Mutating a nanobody against the ribosome maturation factor RimP

The starting design was a 121-residue nanobody that sat against a mostly loop-built surface of Rhodothermus RimP, touching it with all three CDRs. Every structure and outcome here was predicted by computer, with no experimental check.

Target sequence: MTQTTHGTPALIEQIRARVEEVLQGTTFFLIDVVVRGRRGAHVVEIFIDGDRGPSLRDLEQLSREIGFLLDSDDLLPGPYTLNVSSPGVDRPLVHPRQYPKHVGRELEVKLVAVADAPAERLRGTLQRADAEAIELRLPDGSQRRLRYEEIQSARVCLPW

Starting nanobody: QVQLQESGGGLVQAGGSLRLSCTYSGQTSSIVRFGWFRQAPGKERETVATISVDSGSTQYADAVKGRFTISRDNAKDTVYLEMNSLKPEDTAVYYCASLSLTRGGGFLSNWGQGTQVTVSS

Folding the sequences together gives this model.
Amino acid sequence: MTQTTHGTPALIEQIRARVEEVLQGTTFFLIDVVVRGRRGAHVVEIFIDGDRGPSLRDLEQLSREIGFLLDSDDLLPGPYTLNVSSPGVDRPLVHPRQYPKHVGRELEVKLVAVADAPAERLRGTLQRADAEAIELRLPDGSQRRLRYEEIQSARVCLPW
Amino acid sequence: QVQLQESGGGLVQAGGSLRLSCTYSGQTSSIVRFGWFRQAPGKERETVATISVDSGSTQYADAVKGRFTISRDNAKDTVYLEMNSLKPEDTAVYYCASLSLTRGGGFLSNWGQGTQVTVSS
Repeated sequence: MTQTTHGTPALIEQIRARVEEVLQGTTFFLIDVVVRGRRGAHVVEIFIDGDRGPSLRDLEQLSREIGFLLDSDDLLPGPYTLNVSSPGVDRPLVHPRQYPKHVGRELEVKLVAVADAPAERLRGTLQRADAEAIELRLPDGSQRRLRYEEIQSARVCLPW
Repeated sequence: QVQLQESGGGLVQAGGSLRLSCTYSGQTSSIVRFGWFRQAPGKERETVATISVDSGSTQYADAVKGRFTISRDNAKDTVYLEMNSLKPEDTAVYYCASLSLTRGGGFLSNWGQGTQVTVSS
């Protein structure tokens, strides 16, 4: 059956906690955990990024370490498939630490709507990214600082 | 840098099918997307299809949706364009391209030399 079912929020939270333990002290960070399929046939997808992006070797090692921990804690009794990967450039940026490596690239940013203003979309070149905010240079040459809490979604603009 | 070589073009009758191949080599670790483009005589080059390296996500020009399929075989370092239900309007030189991230915050496009596709009515 090709139907997708998501794992329970409690299961996803437990998996996230174990992944965070594996990532502690590393240059990698968790982007997302997705659990599909049925009990006894789950597919667990774990998306991990890094300051310079994880290599294929890094992802293989992380997969082994995460798999060992999930098995040891028996969070997913029965058969399951574990996929550990890095987000592609076409996925939205959802973590502050994803931004610094894209300095110099054009982003499209959708802002969180505020009570008195409609949601705003901006397109500009990423100038800086720190722990609290990014700075964009807009087409008119002005700069705009955006705190991450103001950003609903952002993505890298590809020329094609 | 990145070397791209197209093959598989030729003459085909309307309604027929053709598969283009693009082999790539060189400094390929920073490639994030491949694409097929085409240019008919007297017209500007246009995007036909793209495929993202990491996600496999694809995009297609409206004119080719449902007829053309882009795919990549990583083991063979090859990107394909399957073209079905070909129309005379598909006649063009088809180009393979790669898009790489650069360290200075930008992109680098590399292009093949092109392969001719001619669809007779």

Numbering runs sequentially along each chain, not by an antibody scheme. The target's last residue, W160, lay among the binder's R33, F37, T50, A97 and L99, with hydrogen bonds from S109 and, to its backbone, from R33. Binder L99 and F107 covered target L158 and P159, and R33 also leaned on L158. Target R105 met binder L101, F107 and the backbone of T102. Along another target loop, binder D54 rested on G88, V32 rested on V89, and S55 hydrogen-bonded to D90. This design was the first reference, meaning the best so far, which each round mutated and was compared against.

1. With L99M and G105D in CDR3, predicted affinity for the target decreased. M99 reached the same target residues as the leucine, and D105 settled against target G104, which the glycine had only grazed. However, binder R33 left target L158, and binder T102 lost its hydrogen bond to target R105. Those losses may explain the drop, but either mutation could have caused them.

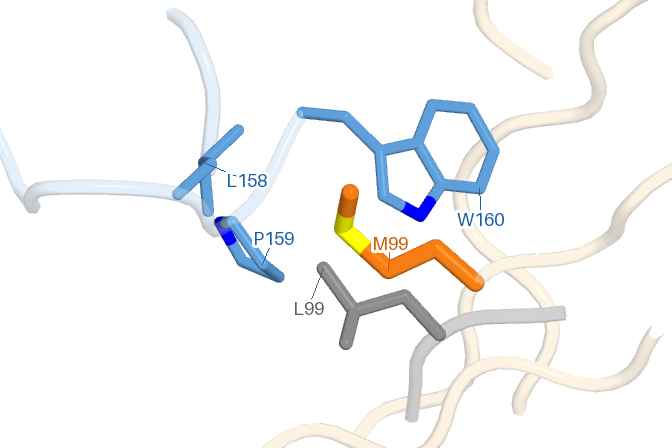
L99M beside target L158, P159 and W160, with the old side chain in gray, the new one in orange and target residues in blue. These views use one predicted model apiece and draw its polar contacts as dashes; the discussion ignores those that don't recur across predictions.

2. L99A and F107Y, both in CDR3, seemed to diminish predicted affinity greatly. The original side chains had shared the hydrophobic patch at target L158 and P159, and the variant could not be placed reliably on the target. Alanine removes most of leucine's nonpolar surface and tyrosine adds a polar hydroxyl, though this round could not separate their effects.

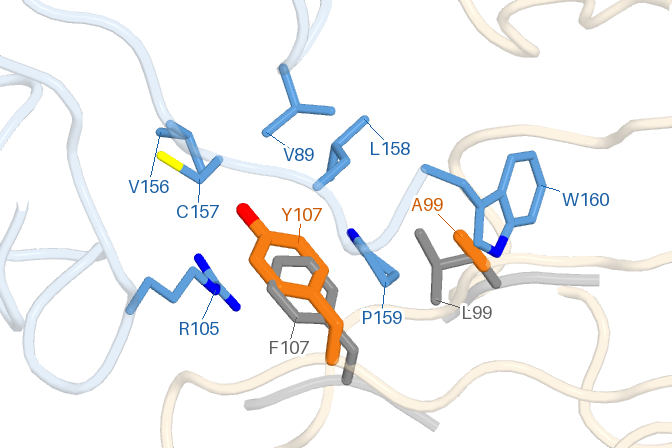
L99A and F107Y with target V89, R105 and V156 through W160.

3. Carrying A97R and S98L at the base of CDR3, the binder was about unchanged from the reference in predicted binding. R97 lay against target W160 as the alanine had, perhaps using the nonpolar stem of its side chain, while position 98 still only brushed that tryptophan. Neither mutation was kept.

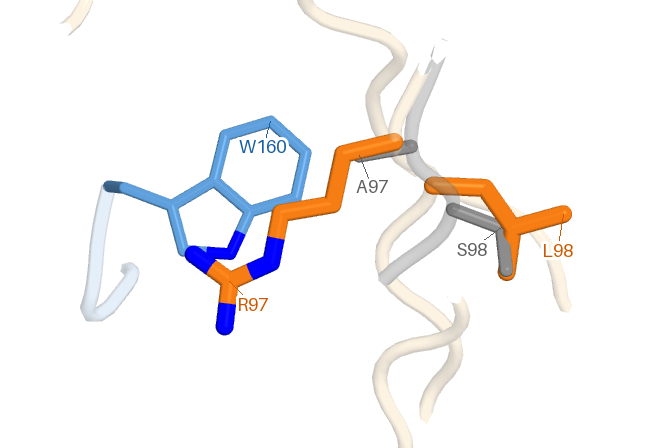
A97R and S98L next to target W160.

4. F34L in CDR1 and L108V in CDR3 had a roughly neutral influence on predicted binding. Position 34 stayed at the fringe of target W160, and 108 had no lasting contact before or after. Binder F107 traded target R105 for V89 and V156, and the hydrogen bonds from binder S55 and T102 disappeared. New hydrophobic contact may have offset the polar losses. The reference stayed.

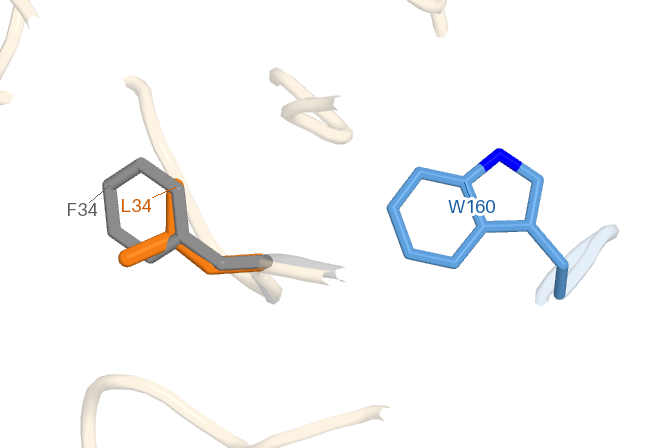
F34L near target W160, with the old binder laid onto the new pose.

5. Once the binder acquired F107Y and L108P in CDR3, the modelled complex was about as stable as before. Y107 covered target R105, L158 and P159 just as phenylalanine had, and P108 stayed off the target. Binder R33 exchanged its contact with target L158 for a salt bridge to target D90. Tyrosine thus looked acceptable at 107, at least alongside this proline, but the pair was not carried forward.

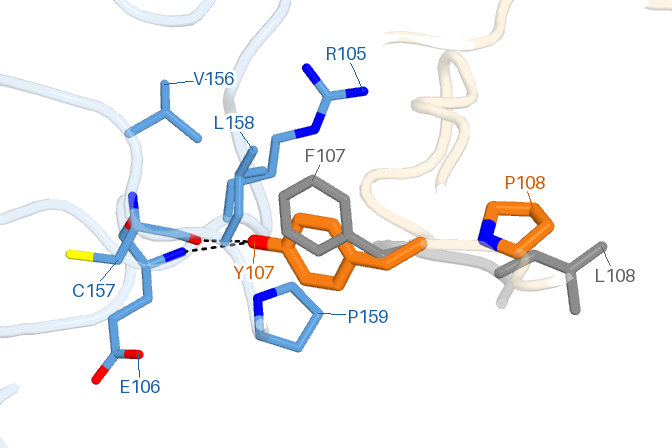
F107Y and L108P with target R105, E106 and V156 through P159.

6. With G35I in CDR1 and F107H in CDR3, predicted affinity fell sharply. No trustworthy pose emerged, so there were no new contacts to read. Binder G35 had been at the edge of target W160, where isoleucine might crowd the site, and histidine is a more polar partner than phenylalanine for target L158 and P159. Either could have been responsible.

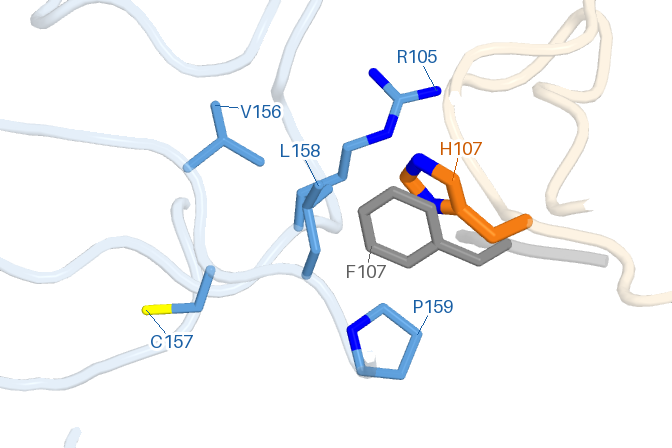
F107H with target R105 and V156 through P159, the variant laid onto the earlier design's pose.

7. V32E and F34P in CDR1 appeared to weaken computed affinity severely. Binder V32 had rested on target V89 and F34 had skimmed target W160, whereas the variant found no convincing placement. A charge facing a valine and a proline directly after binder R33, where it could distort the backbone, were both plausible causes.

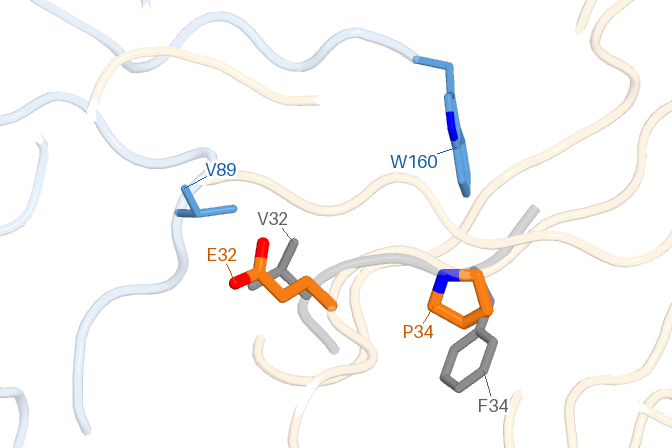
V32E and F34P with target V89 and W160, the variant laid onto the earlier design's pose.

8. Carrying L99K alone, the binder was heavily impaired in predicted binding relative to the reference. Leucine had nestled against target L158, P159 and W160, and with lysine the binder's position became uncertain. The likely reason was the cost of burying a charge among those nonpolar side chains.

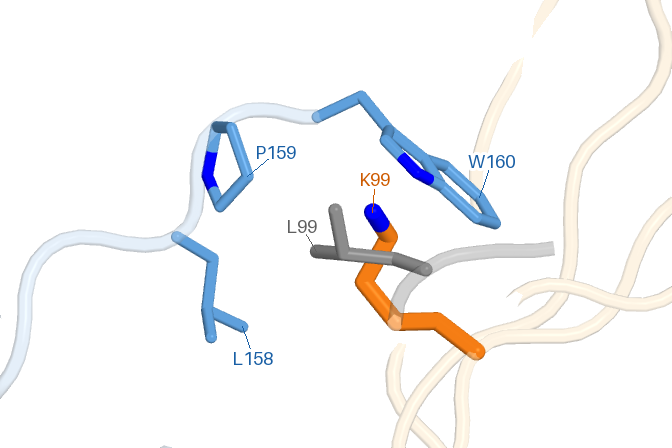
L99K with target L158, P159 and W160.

9. L99W, at the same CDR3 position, strongly disfavored binding in the prediction. Again no dependable complex replaced the leucine's contacts. Since tryptophan is largely nonpolar, hydrophobicity alone was apparently not enough, and its double ring was probably too large for the space.

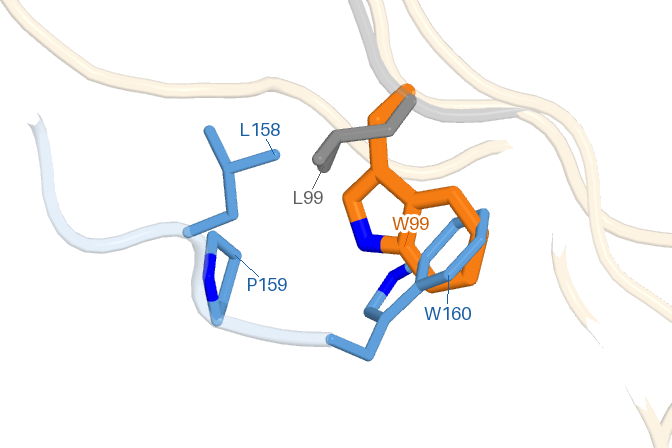
L99W with target L158, P159 and W160, the variant laid onto the earlier design's pose.

10. With R33K in CDR1 and G106D in CDR3, the complex was predicted to be about as stable as the reference. K33 let go of target L158 but still lay against W160 and hydrogen-bonded to its backbone. Position 106 lost its faint touch on target R105, and binder T102 and F107 lost their contacts with that arginine too. Lysine seemed able to do the main job at 33, though the pair was not kept.

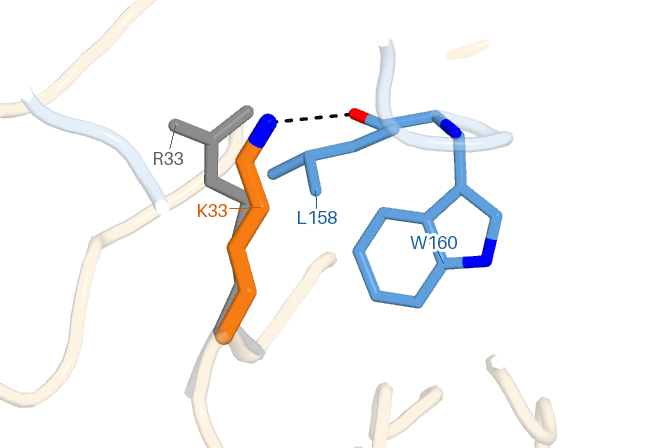
R33K with target L158 and W160, the old binder laid onto the new pose.

11. With T50S and S52T in CDR2, predicted affinity increased. The smaller S50 drew back from target W160, while T52 both packed against and hydrogen-bonded to target D90, which serine had hardly reached. Binder D54 loosened from target G88. Threonine's added methyl and a well-placed hydroxyl offered a plausible explanation, but neither mutation was tried alone. Both went into the new reference.

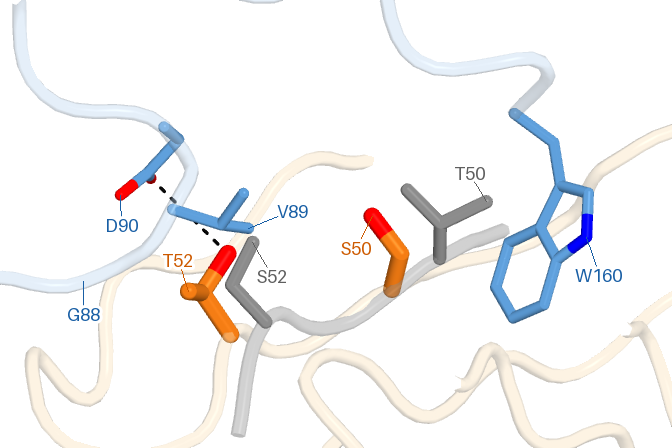
T50S and S52T with target G88, V89, D90 and W160.

12. R33M in CDR1 seemed to cut predicted affinity far below that of the new reference. Methionine still lay against target L158 and W160, but the hydrogen bond to the W160 backbone was gone, and binder L99 slipped off L158. Lysine had kept that bond and been tolerated in round 10, so this position probably needed a positively charged hydrogen-bond donor.

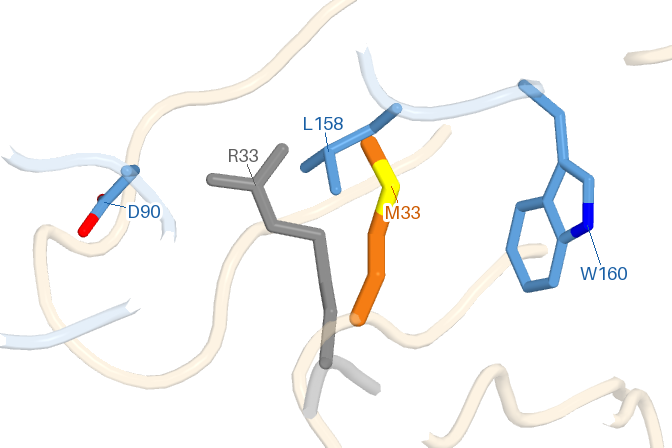
R33M with target D90, L158 and W160.

13. Carrying L99I in CDR3, the binder was predicted to bind less well than the reference. Isoleucine touched target L158, P159 and W160 as leucine had, while binder T52 lost its hydrogen bond to target D90. The local contacts did not explain the decline, although branching closer to the backbone may have altered the fit.

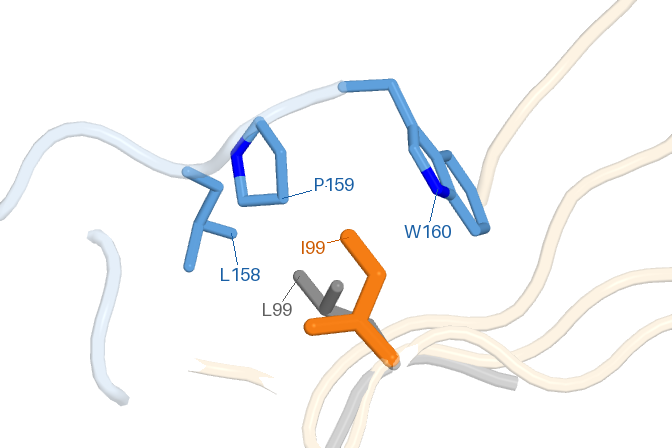
L99I with target L158, P159 and W160.

14. D54N in CDR2 favored predicted binding. Aspartate had only skirted target S86, P87 and G88, whereas asparagine hydrogen-bonded to S86. The amide can donate as well as accept hydrogen bonds, and removing a negative charge near the loop bearing target D90 may also have helped. Binder T52 lost its hydrogen bond to D90 here too, so that bond was apparently dispensable. D54N joined the reference.

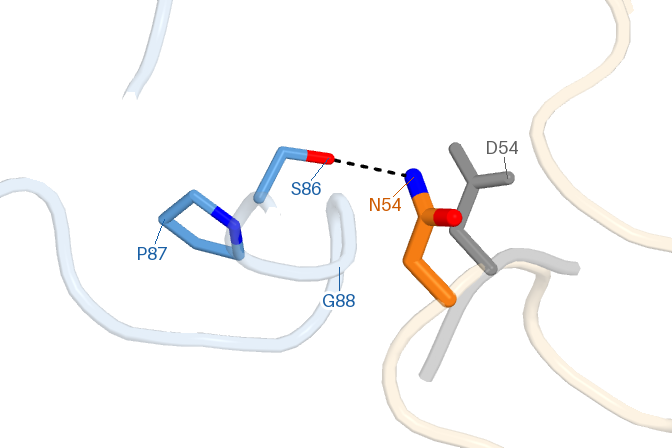
D54N with target S86, P87 and G88.

15. Once the binder acquired V32I in CDR1 and S98F in CDR3, the modelled complex was much less stable. I32 sat on target V89 as valine had, and F98, like the serine, scarcely met target W160. The contacts did not account for so large a loss, and neither mutation was kept.

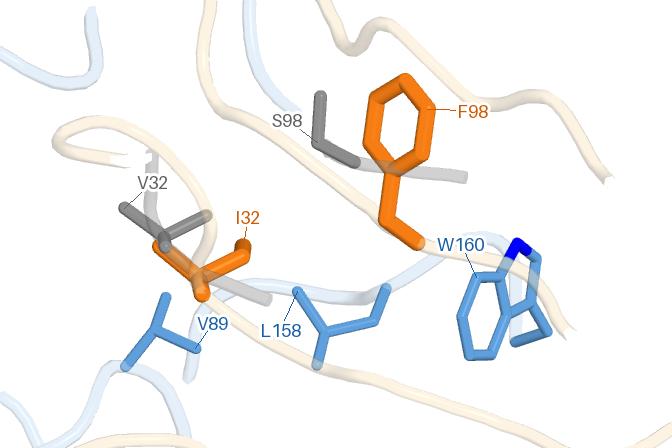
V32I and S98F with target V89, L158 and W160.

The best design was the one from round 14, carrying T50S, S52T and D54N. Its predicted binding was far better than the starting design's, with moderate confidence in the modelled interface.

Final nanobody: QVQLQESGGGLVQAGGSLRLSCTYSGQTSSIVRFGWFRQAPGKERETVASITVNSGSTQYADAVKGRFTISRDNAKDTVYLEMNSLKPEDTAVYYCASLSLTRGGGFLSNWGQGTQVTVSS

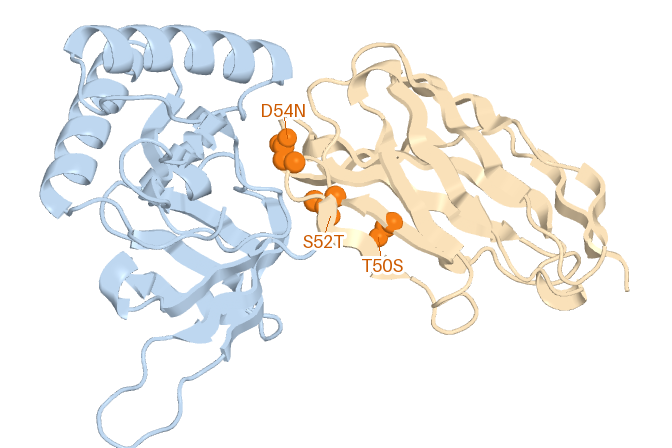
The whole final complex, with the target in pale blue, the binder in pale orange and the side chains that differ from the start as orange spheres.

Overall, the predictions favored a binder that enclosed the target's L158, P159 and W160. Binder position 99 did best with leucine, and 33 with a positive donor, arginine or lysine, for the target's W160 backbone. Phenylalanine or tyrosine suited binder 107, while binder F37, A97 and S109 completed the site around the tryptophan and V32 covered target V89. The gains came from small, neutral, polar CDR2 side chains facing the target loop from S86 to R91: in the final design, binder N54 bonded to S86, T52 packed against D90, and S55 and S57 bonded to D90. CDR3 contacts with target R105 looked more negotiable. The predictions argued against charge, extra bulk or different branching at 99 and against losing the donor at 33. They also suggested caution with the mutations at 32 and 35, proline at 34, phenylalanine at 98, aspartate at 105 and histidine at 107, although those were seen only in pairs.